The target was a 3CxxC-type domain-containing protein from leotiomyceta, possibly a single domain of it: MVPTAKRYKPKAQRYEETTAMFPSLHEDVMNALAECSIVPEPWFNNNETDGTVMEDYSTFVMGRFDCRNQKCPQRGWSSKKIAICIRRFPNSGYNATVYKQRCKSCDRLGTLRLDDNSYVERVAYRLKKWAGVPMEMPLYRGIISGGPPHMFELCEGCKAGRCQG

The starting design was a 63-residue minibinder: QEKLYKVIFEFAGSTVEKLMTKKKAIDFMAEKLHYGDNSIKFDPDSEEGKELKKAYEEIKKAQ

Computed backbone of the complex, before any changes:
């Protein structure tokens, strides 16, 4: 059942250009899970359209975009709100789709330079949460270049025992 | 069957609607506010939407 999607793919190529997946970061995610015994071992599902998705979670990662317009006065921008959709599949499968952003001046899709640590931390946190591992709010805001984790430290759900199970 | 709550939010430049349990919706709202995303909205005409709006405002006050 190979032939149809690969033959011309105009919409799949456009979709892929507006999003990105980072399967090469799976090893780093597994390293971040090393103290956890998630069974079966998590695996990266490269199939963006796999219909066996059990649930997903939408959140943010960090990075920088370079504007593709060489004459853009901004040349690029940093973002702490790069959209990521993390998907859960049977048998501890997962993937994550990162959504690129457009330059507000040029309306052209930027070239993403992902903050790998923010991705790894966010994906590992979600996998732990889905597996029921007790945890506190991830420190990604403060791991490399801190911001206070103030809100999640005060989150009643986490302090009220959701993180104690 | 757990009761499901409609959560309306901005994601990747689009408005998205998603059904969640109350527990998941509260966790989601807290995380979005943590990242400075105030785009979450609720159905103003449903009891579920009114419940979530109240919880959302309480989370905002806890900052």
């Amino acid at each position: 059942m190979v032939p149809t999607a690969k033959r011309y793919k105009p919409k799949a190529q456009r979709y892929e250009e507006t999003t990105a997946m980072f399967p090469s970061l799976h090893e780093d995610v597994m390293n971040a899970l090393a103290e956890c015994s998630i069974v079966p071992e998590p695996w990266f599902n490269n199939n963006e359209t796999d219909g066996t998705v059990m649930e997903d979670y939408s959140t943010f990662v960090m990075g920088r975009f370079d504007c593709r317009n060489q004459k853009c006065p901004q040349r690029g921008w940093s973002s702490k709100k790069i959209a990521i959709c993390i998907r859960r599949f049977p048998n501890s499968g997962y993937n994550a789709t990162v959504y690129k952003q457009r330059c507000k001046s040029c309306d052209r899709l930027g070239t993403l330079r992902l903050d790998d640590n923010s991705y790894v931390e966010r994906v590992a946190y979600r996998l732990k949460k889905w597996a029921g591992v007790p945890m506190e709010m991830p420190l990604y805001r403060g791991i490399i270049s801190g911001g206070p984790p103030h809100m999640f430290e005060l989150c009643e759900g986490c302090k009220a025992g959701r993180c104690q199970g | 069957q757990e009761k499901l709550y409609k959560v309306i939010f901005e994601f990747a430049g689009s408005t998205v609607e998603k059904l969640m349990t109350k527990k998941k919706a509260i966790d989601f709202m807290a995380e979005k506010l943590h990242y400075g995303d105030n785009s979450i909205k609720f159905d103003p005409d449903s009891e579920e939407g009114k419940e979530l709006k109240k919880a959302y405002e309480e989370i905002k006050k806890a900052q």

The site combined a sheet surface, including target residues E55 to F60, A83 to C85 and Y99, with a neighboring helix bearing the basic R122, R126 and K129. The binder approached it with its first two strands and first helix. All structures and outcomes described here were computational predictions, and none was measured in an experiment.

The first mutant carried D27→E, on the binder's first helix, where the aspartate formed a salt bridge with target K129. Predicted binding was essentially unchanged, and the starting design remained the current lead. The longer glutamate reached target R126 as well, but the pose shifted and binder H34 left target F152, so gain and loss may have cancelled.

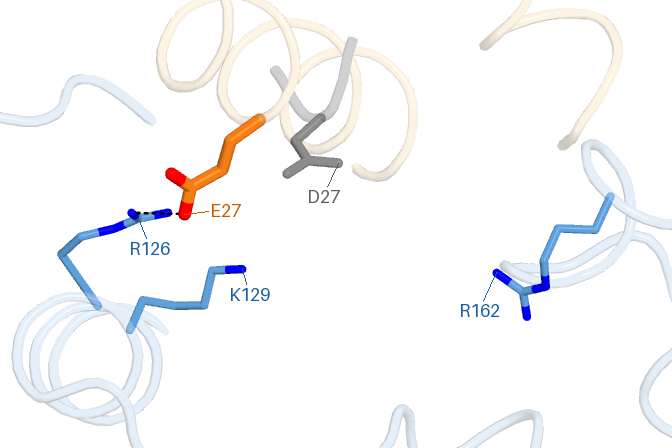
D27→E beside target R126 and K129, with the old side chain in gray, the new in orange and target residues in blue. Each close-up shows one of several predicted models, with close polar atoms joined by dashes; the description keeps to bonds found in a majority of the models.

F11→W/K18→I altered both strands. Binder F11 had nestled among target S58, A83, I84, C85 and Y99, while K18 made a salt bridge to target D56 and a hydrogen bond to its backbone. The pair was predicted to impair binding severely, and no reliable placement emerged. Crowding by the indole or loss of the charge pair could have been responsible.

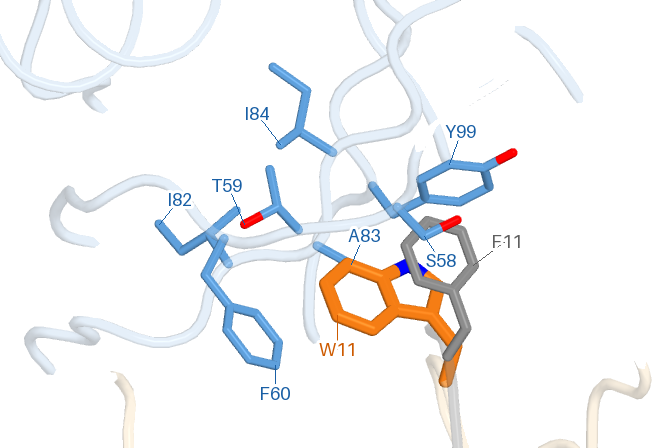
F11→W overlaid on the earlier pose, among target S58, A83, I84 and Y99.

In A30→Y/A62→M, the first alanine had grazed target M151, and the second, on the binder's second helix, had no regular partner. This mutant was predicted to bind worse. Neither new side chain settled against the target, and binder H34 lost target F152 as the pose moved, suggesting added bulk with nothing gained in return.

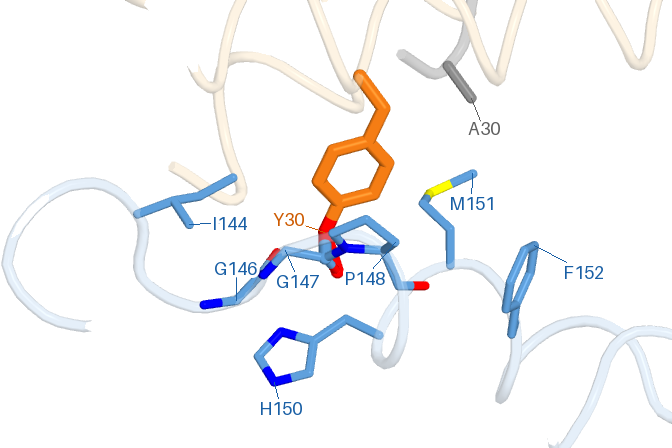
A30→Y near target P148, H150, M151 and F152.

Y35→F removed the hydroxyl from a first-helix tyrosine that lay against target F60 and R122 and hydrogen-bonded to the arginine. The substitution was predicted to destabilize the complex, leaving the binder's position uncertain. The smaller, wholly nonpolar ring probably held R122 less well in this arrangement.

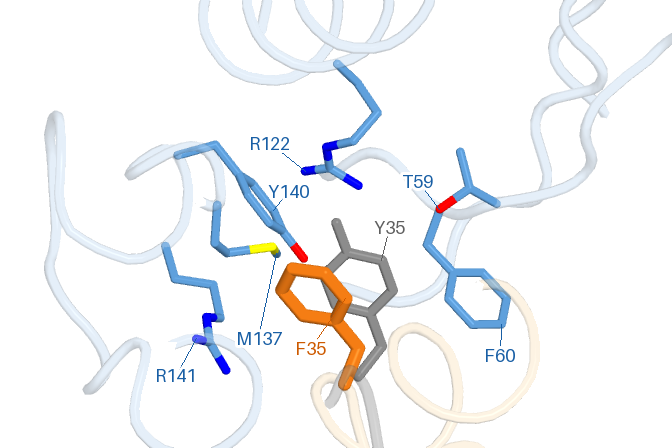
Y35→F overlaid on the earlier pose, beside target F60 and R122.

L33→M changed a first-helix residue that made no lasting contact with the target. It was predicted to leave binding about the same and was not kept. The methionine found no partner either, which may explain the indifference, although the pose shifted and binder H34 slipped off target F152.

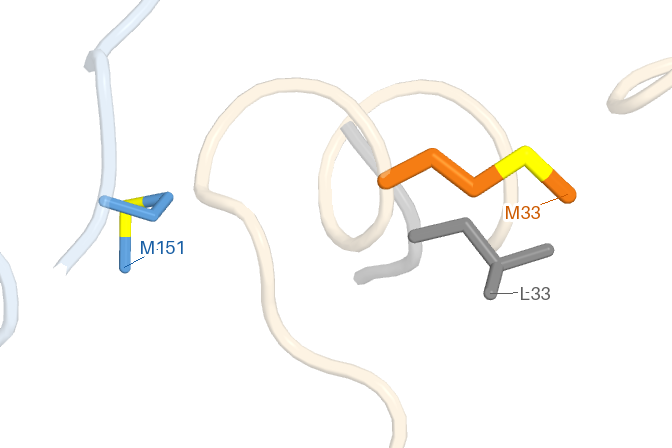
L33→M shown with target M151.

Next came F11→Y/F28→V/E31→R/Q63→D. Binder F11 had occupied its sheet patch, F28 rested on target Y57 and S58, and the terminal Q63 brushed M151. Binder E31 hydrogen-bonded to target Y57 and T59 and paired with R126. The combination was predicted to bind far worse and gave no dependable pose. An arginine facing R126 plausibly caused repulsion, but its effect could not be separated from the rest.

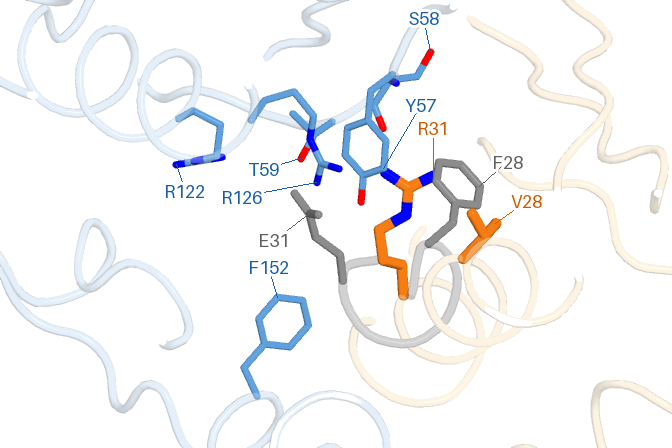
E31→R/F28→V overlaid on the earlier pose, near target Y57, S58, T59 and R126.

F11→Y was then made alone, adding a hydroxyl to the ring that sat against target A83, I84, C85 and their neighbors. It was predicted to destabilize the complex greatly, and its contacts could not be trusted. The largely nonpolar patch probably had neither room nor a suitable partner for the hydroxyl. This substitution alone could have accounted for the previous result.

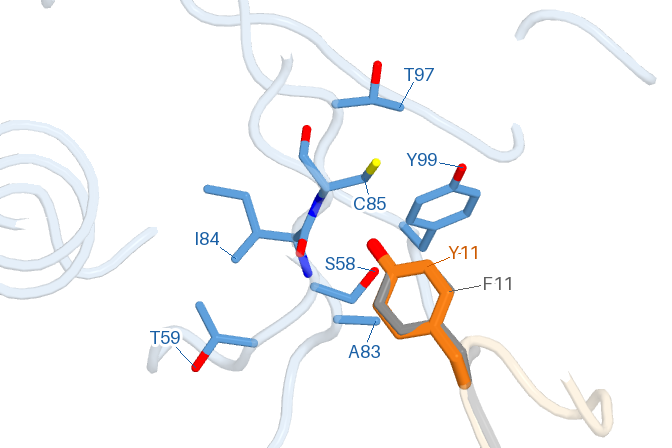
F11→Y among target S58, A83, I84, C85 and Y99.

F11→V/I59→F put a smaller residue on the same patch and enlarged a second-helix residue that had no stable target contact. Binding was predicted to be much impaired, with no clear docking position. Valine likely could not span the surface the ring had covered, though this mutant did not isolate either substitution.

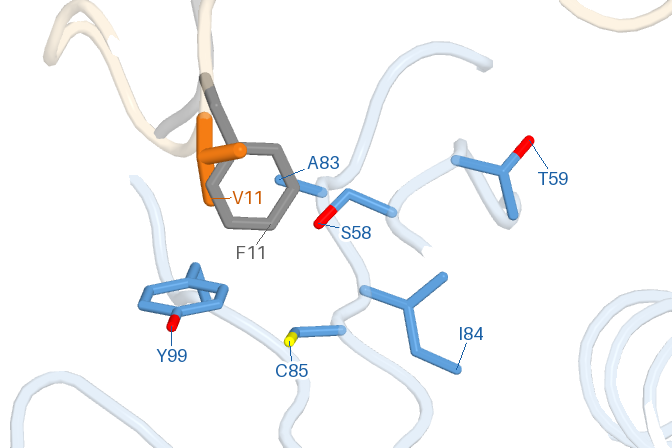
F11→V facing target S58, A83, C85 and Y99.

D27→L/A30→S/E31→D/H34→E reworked the first helix. Binder D27 and E31 had paired with target K129 and R126 respectively, A30 skimmed M151, and H34 leaned on P149, M151 and F152. The mutant was predicted to bind much worse, and its placement was unresolved. Removing one acid and shortening another may have loosened the hold on the target's basic helix.

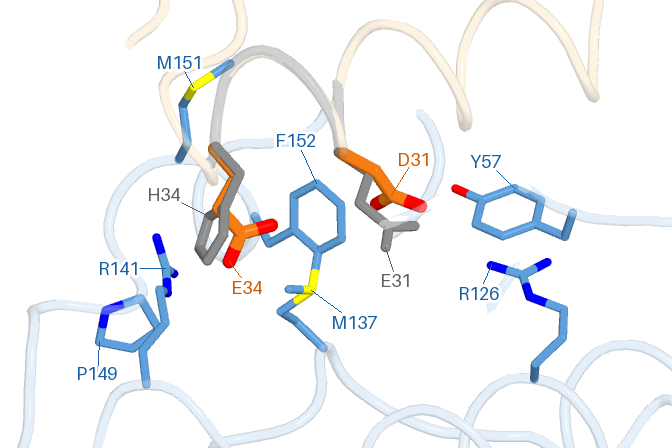
E31→D/H34→E overlaid on the earlier pose, with target Y57, R126, P149, M151 and F152.

In K23→E/A30→R/K32→A/A55→L, binder K32 had lain against target F60 and A30 had just reached M151, while K23 on the first helix and A55 on the second had no persistent partners. Together the substitutions were predicted to improve binding greatly, and this mutant became the current lead.

Of the new side chains only R30 met the target, lightly, at M137. The pose shifted, however: binder E31 gained target Y125 and lost its hydrogen bond to T59, Y35 left F60, and H34 moved from F152 to M137, P138 and L139. Removing lysines may have eased the approach to a basic surface, but the contacts did not clearly explain the gain, and no single substitution could be credited.

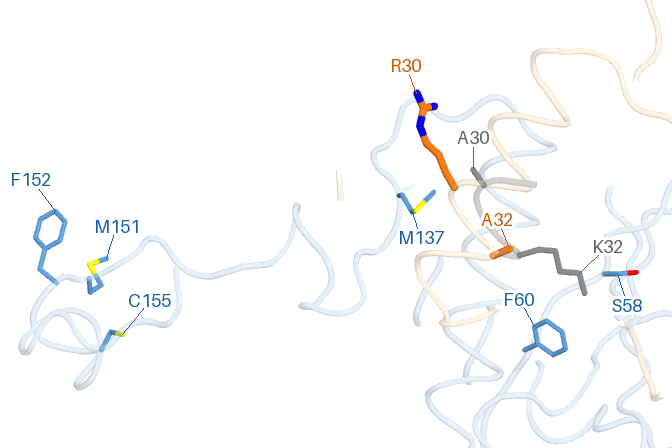
A30→R/K32→A with target S58, F60, M137 and M151.

On that background, K18→N/K24→H replaced the binder lysine that held target D56 and another that now only grazed E55. The pair was predicted to destabilize the complex severely. No trustworthy pose remained, and a likely cause was the loss of positive charge opposite this acidic stretch of the sheet.

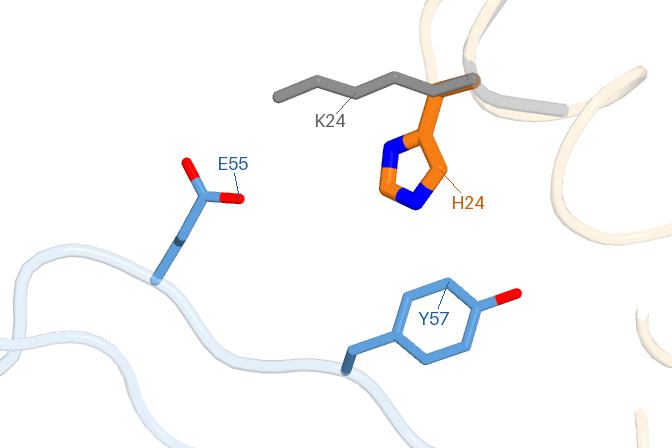
K24→H overlaid on the earlier pose, beside target E55 and Y57.

E10→L/E31→V/H34→Y/G36→E followed. Binder E10, on the first strand, and G36, in a loop, had made glancing contact with target F60 and K81 respectively. Binder E31 engaged target Y57, Y125 and R126, and H34 lay along M137 to L139, hydrogen-bonding to the P138 backbone. This mutant was predicted to bind far worse and could not be placed with confidence. Losing the E31 salt bridge was one plausible cause, and replacing a flexible glycine was another.

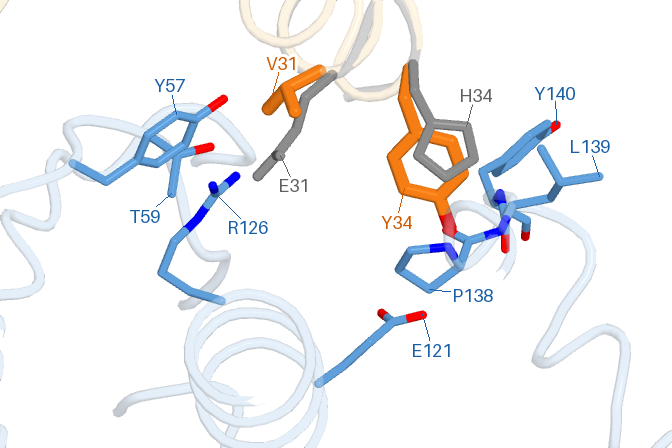
H34→Y/E31→V overlaid on the earlier pose, near target Y57, R126, P138 and L139.

D37→N neutralized a binder loop residue that touched target F60 and formed a salt bridge with K81. The predicted stability of the complex hardly moved, so the current lead kept its aspartate. Asparagine retained F60 without the salt bridge, while binder E31 regained its hydrogen bond to target T59, perhaps in compensation.

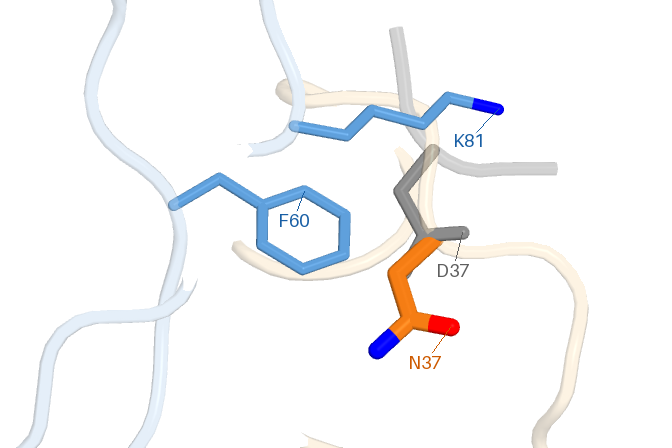
D37→N next to target F60 and K81.

R30→Q/Y35→W changed first-helix residues that had brushed target M137 and rested on R122, respectively. The pair was predicted to stabilize the complex and was carried forward as the current lead. W35 spread across target E121, R122 and Y125, whereas Q30 only skimmed M137 and Y140. In the adjusted pose, binder E31 gained a salt bridge to target K129 and H34 met Y125, although the hydrogen bonds from binder K18 to D56 and from E31 to Y57 disappeared. The indole's broader coverage of the target helix seemed the likeliest reason, but it was not tested alone.

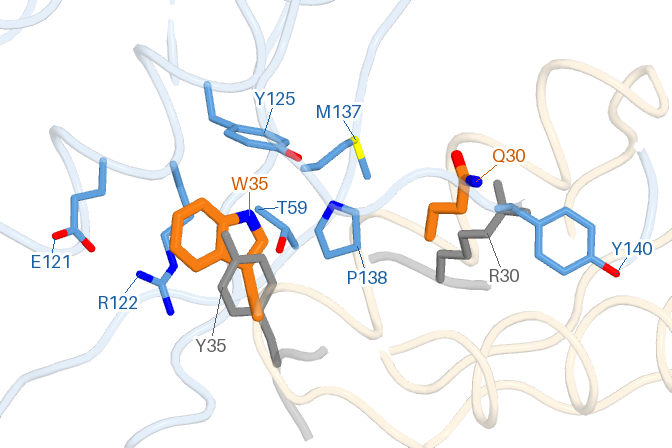
Y35→W/R30→Q with target E121, R122, Y125, M137 and Y140.

I59→F was next made by itself, at the second-helix position where isoleucine still had no consistent partner. It was predicted to improve binding and joined the current lead. With a shift in pose, the phenylalanine reached target I143, probably extending the hydrophobic interface. This suggested that valine had been the problem in F11→V/I59→F, although the backgrounds differed.

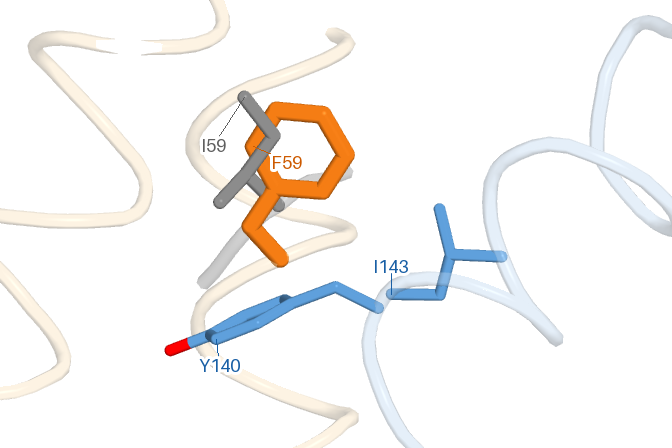
I59→F near target Y140 and I143.

In F28→D/Q30→L/H34→I/A62→M, the first three binder residues had lain against target Y57, Y140 and Y125 respectively, and A62 had scarcely reached L139. The set was predicted to impair binding heavily, with no credible pose to inspect. Putting a charge where a ring had covered Y57 may have been costly, though the other substitutions could have contributed.

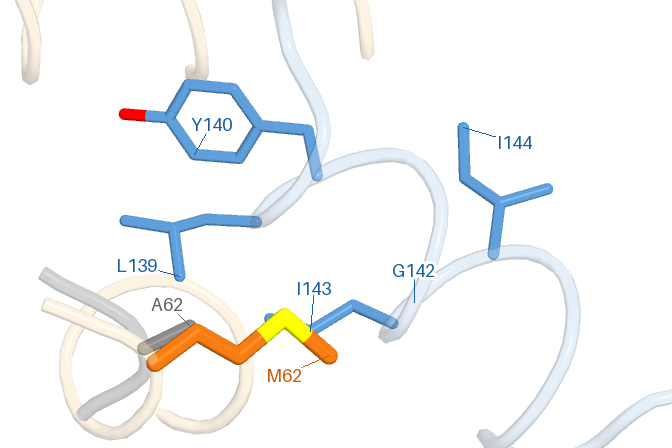
A62→M overlaid on the earlier pose, by target L139, Y140 and I143.

E31→G/F59→Y affected the binder glutamate that lay against target Y57 and Y125 and paired with R126 and K129, along with the ring that touched I143. The complex was predicted to be strongly destabilized, and its geometry was uncertain. Glycine removed the charged side chain and probably weakened the helix too, while the effect of the added hydroxyl remained unknown.

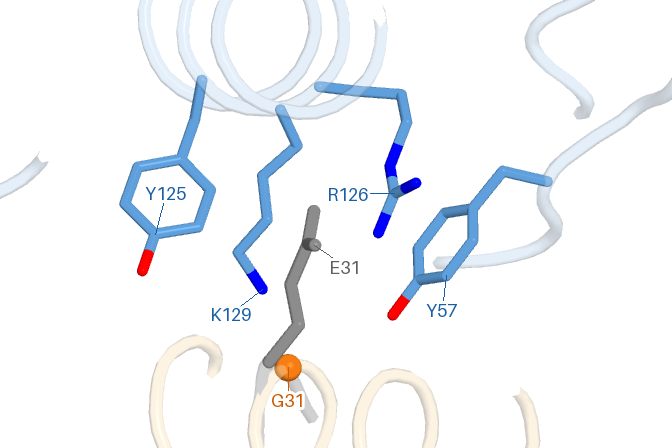
E31→G overlaid on the earlier pose, among target Y57, Y125, R126 and K129.

F11→N put a small polar amide in place of the binder ring that covered target S58, A83, I84, C85 and Y99. This mutant was predicted to bind far worse. The pose moved, and asparagine kept only faint contact with S58 and A83. As with the other substitutions here, the result pointed to a patch matched to phenylalanine in both size and hydrophobicity.

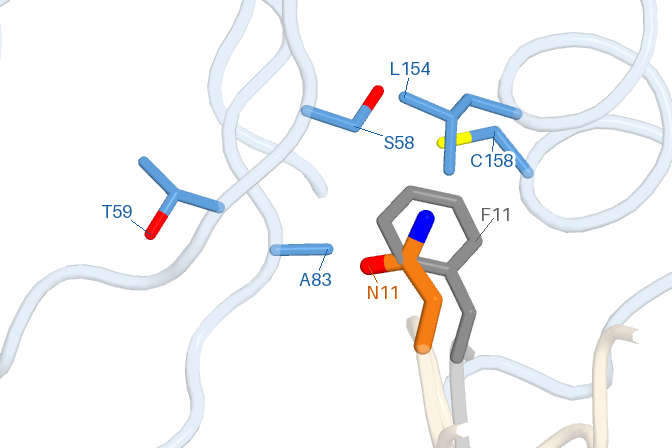
F11→N with the old binder overlaid on the new pose, near target S58, T59 and A83.

The best design overall carried K23→E/A30→Q/K32→A/Y35→W/A55→L/I59→F. It had a confidently modelled interface and was predicted to bind far better than the start: QEKLYKVIFEFAGSTVEKLMTKEKAIDFMQEALHWGDNSIKFDPDSEEGKELKKLYEEFKKAQ

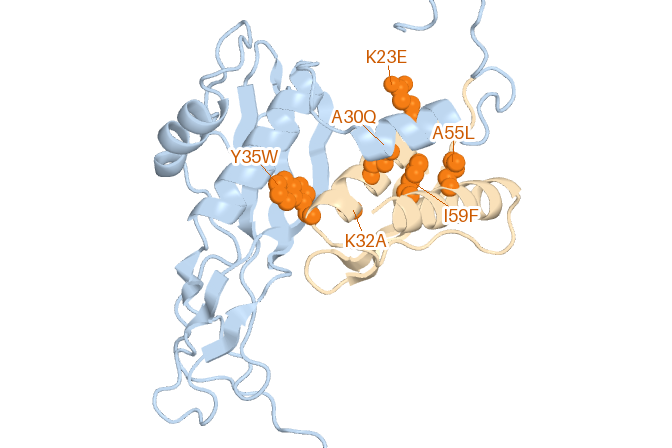
The whole final complex, with the target in pale blue, the binder in pale orange and side chains that differ from the start as orange spheres.

Against the target's sheet, the predictions favored phenylalanine at binder position 11, on the patch around A83, I84, C85 and Y99. Tyrosine and asparagine were each heavily penalized there, as were combinations containing tryptophan or valine. Against the target's basic helix, they favored glutamate at 31 facing R126 and K129, supported by either acid at 27, and a large aromatic at 35, with tryptophan in the best design and phenylalanine disfavored. Every mutant that replaced E31 fared much worse, though always with other substitutions present.

Around that core, the predictions favored phenylalanine at binder position 59 for target I143. Evidence from combined substitutions also supported lysines at 18 and 24 opposite target D56 and E55, and rings at 28 and 34 against target Y57 and Y125, while binder positions 33 and 37 tolerated conservative changes. The changes to avoid, as modelled, were resizing F11 or making it polar, removing the complementary charges at 18, 24 and 31, and stripping the aromatic cover from the target's tyrosines.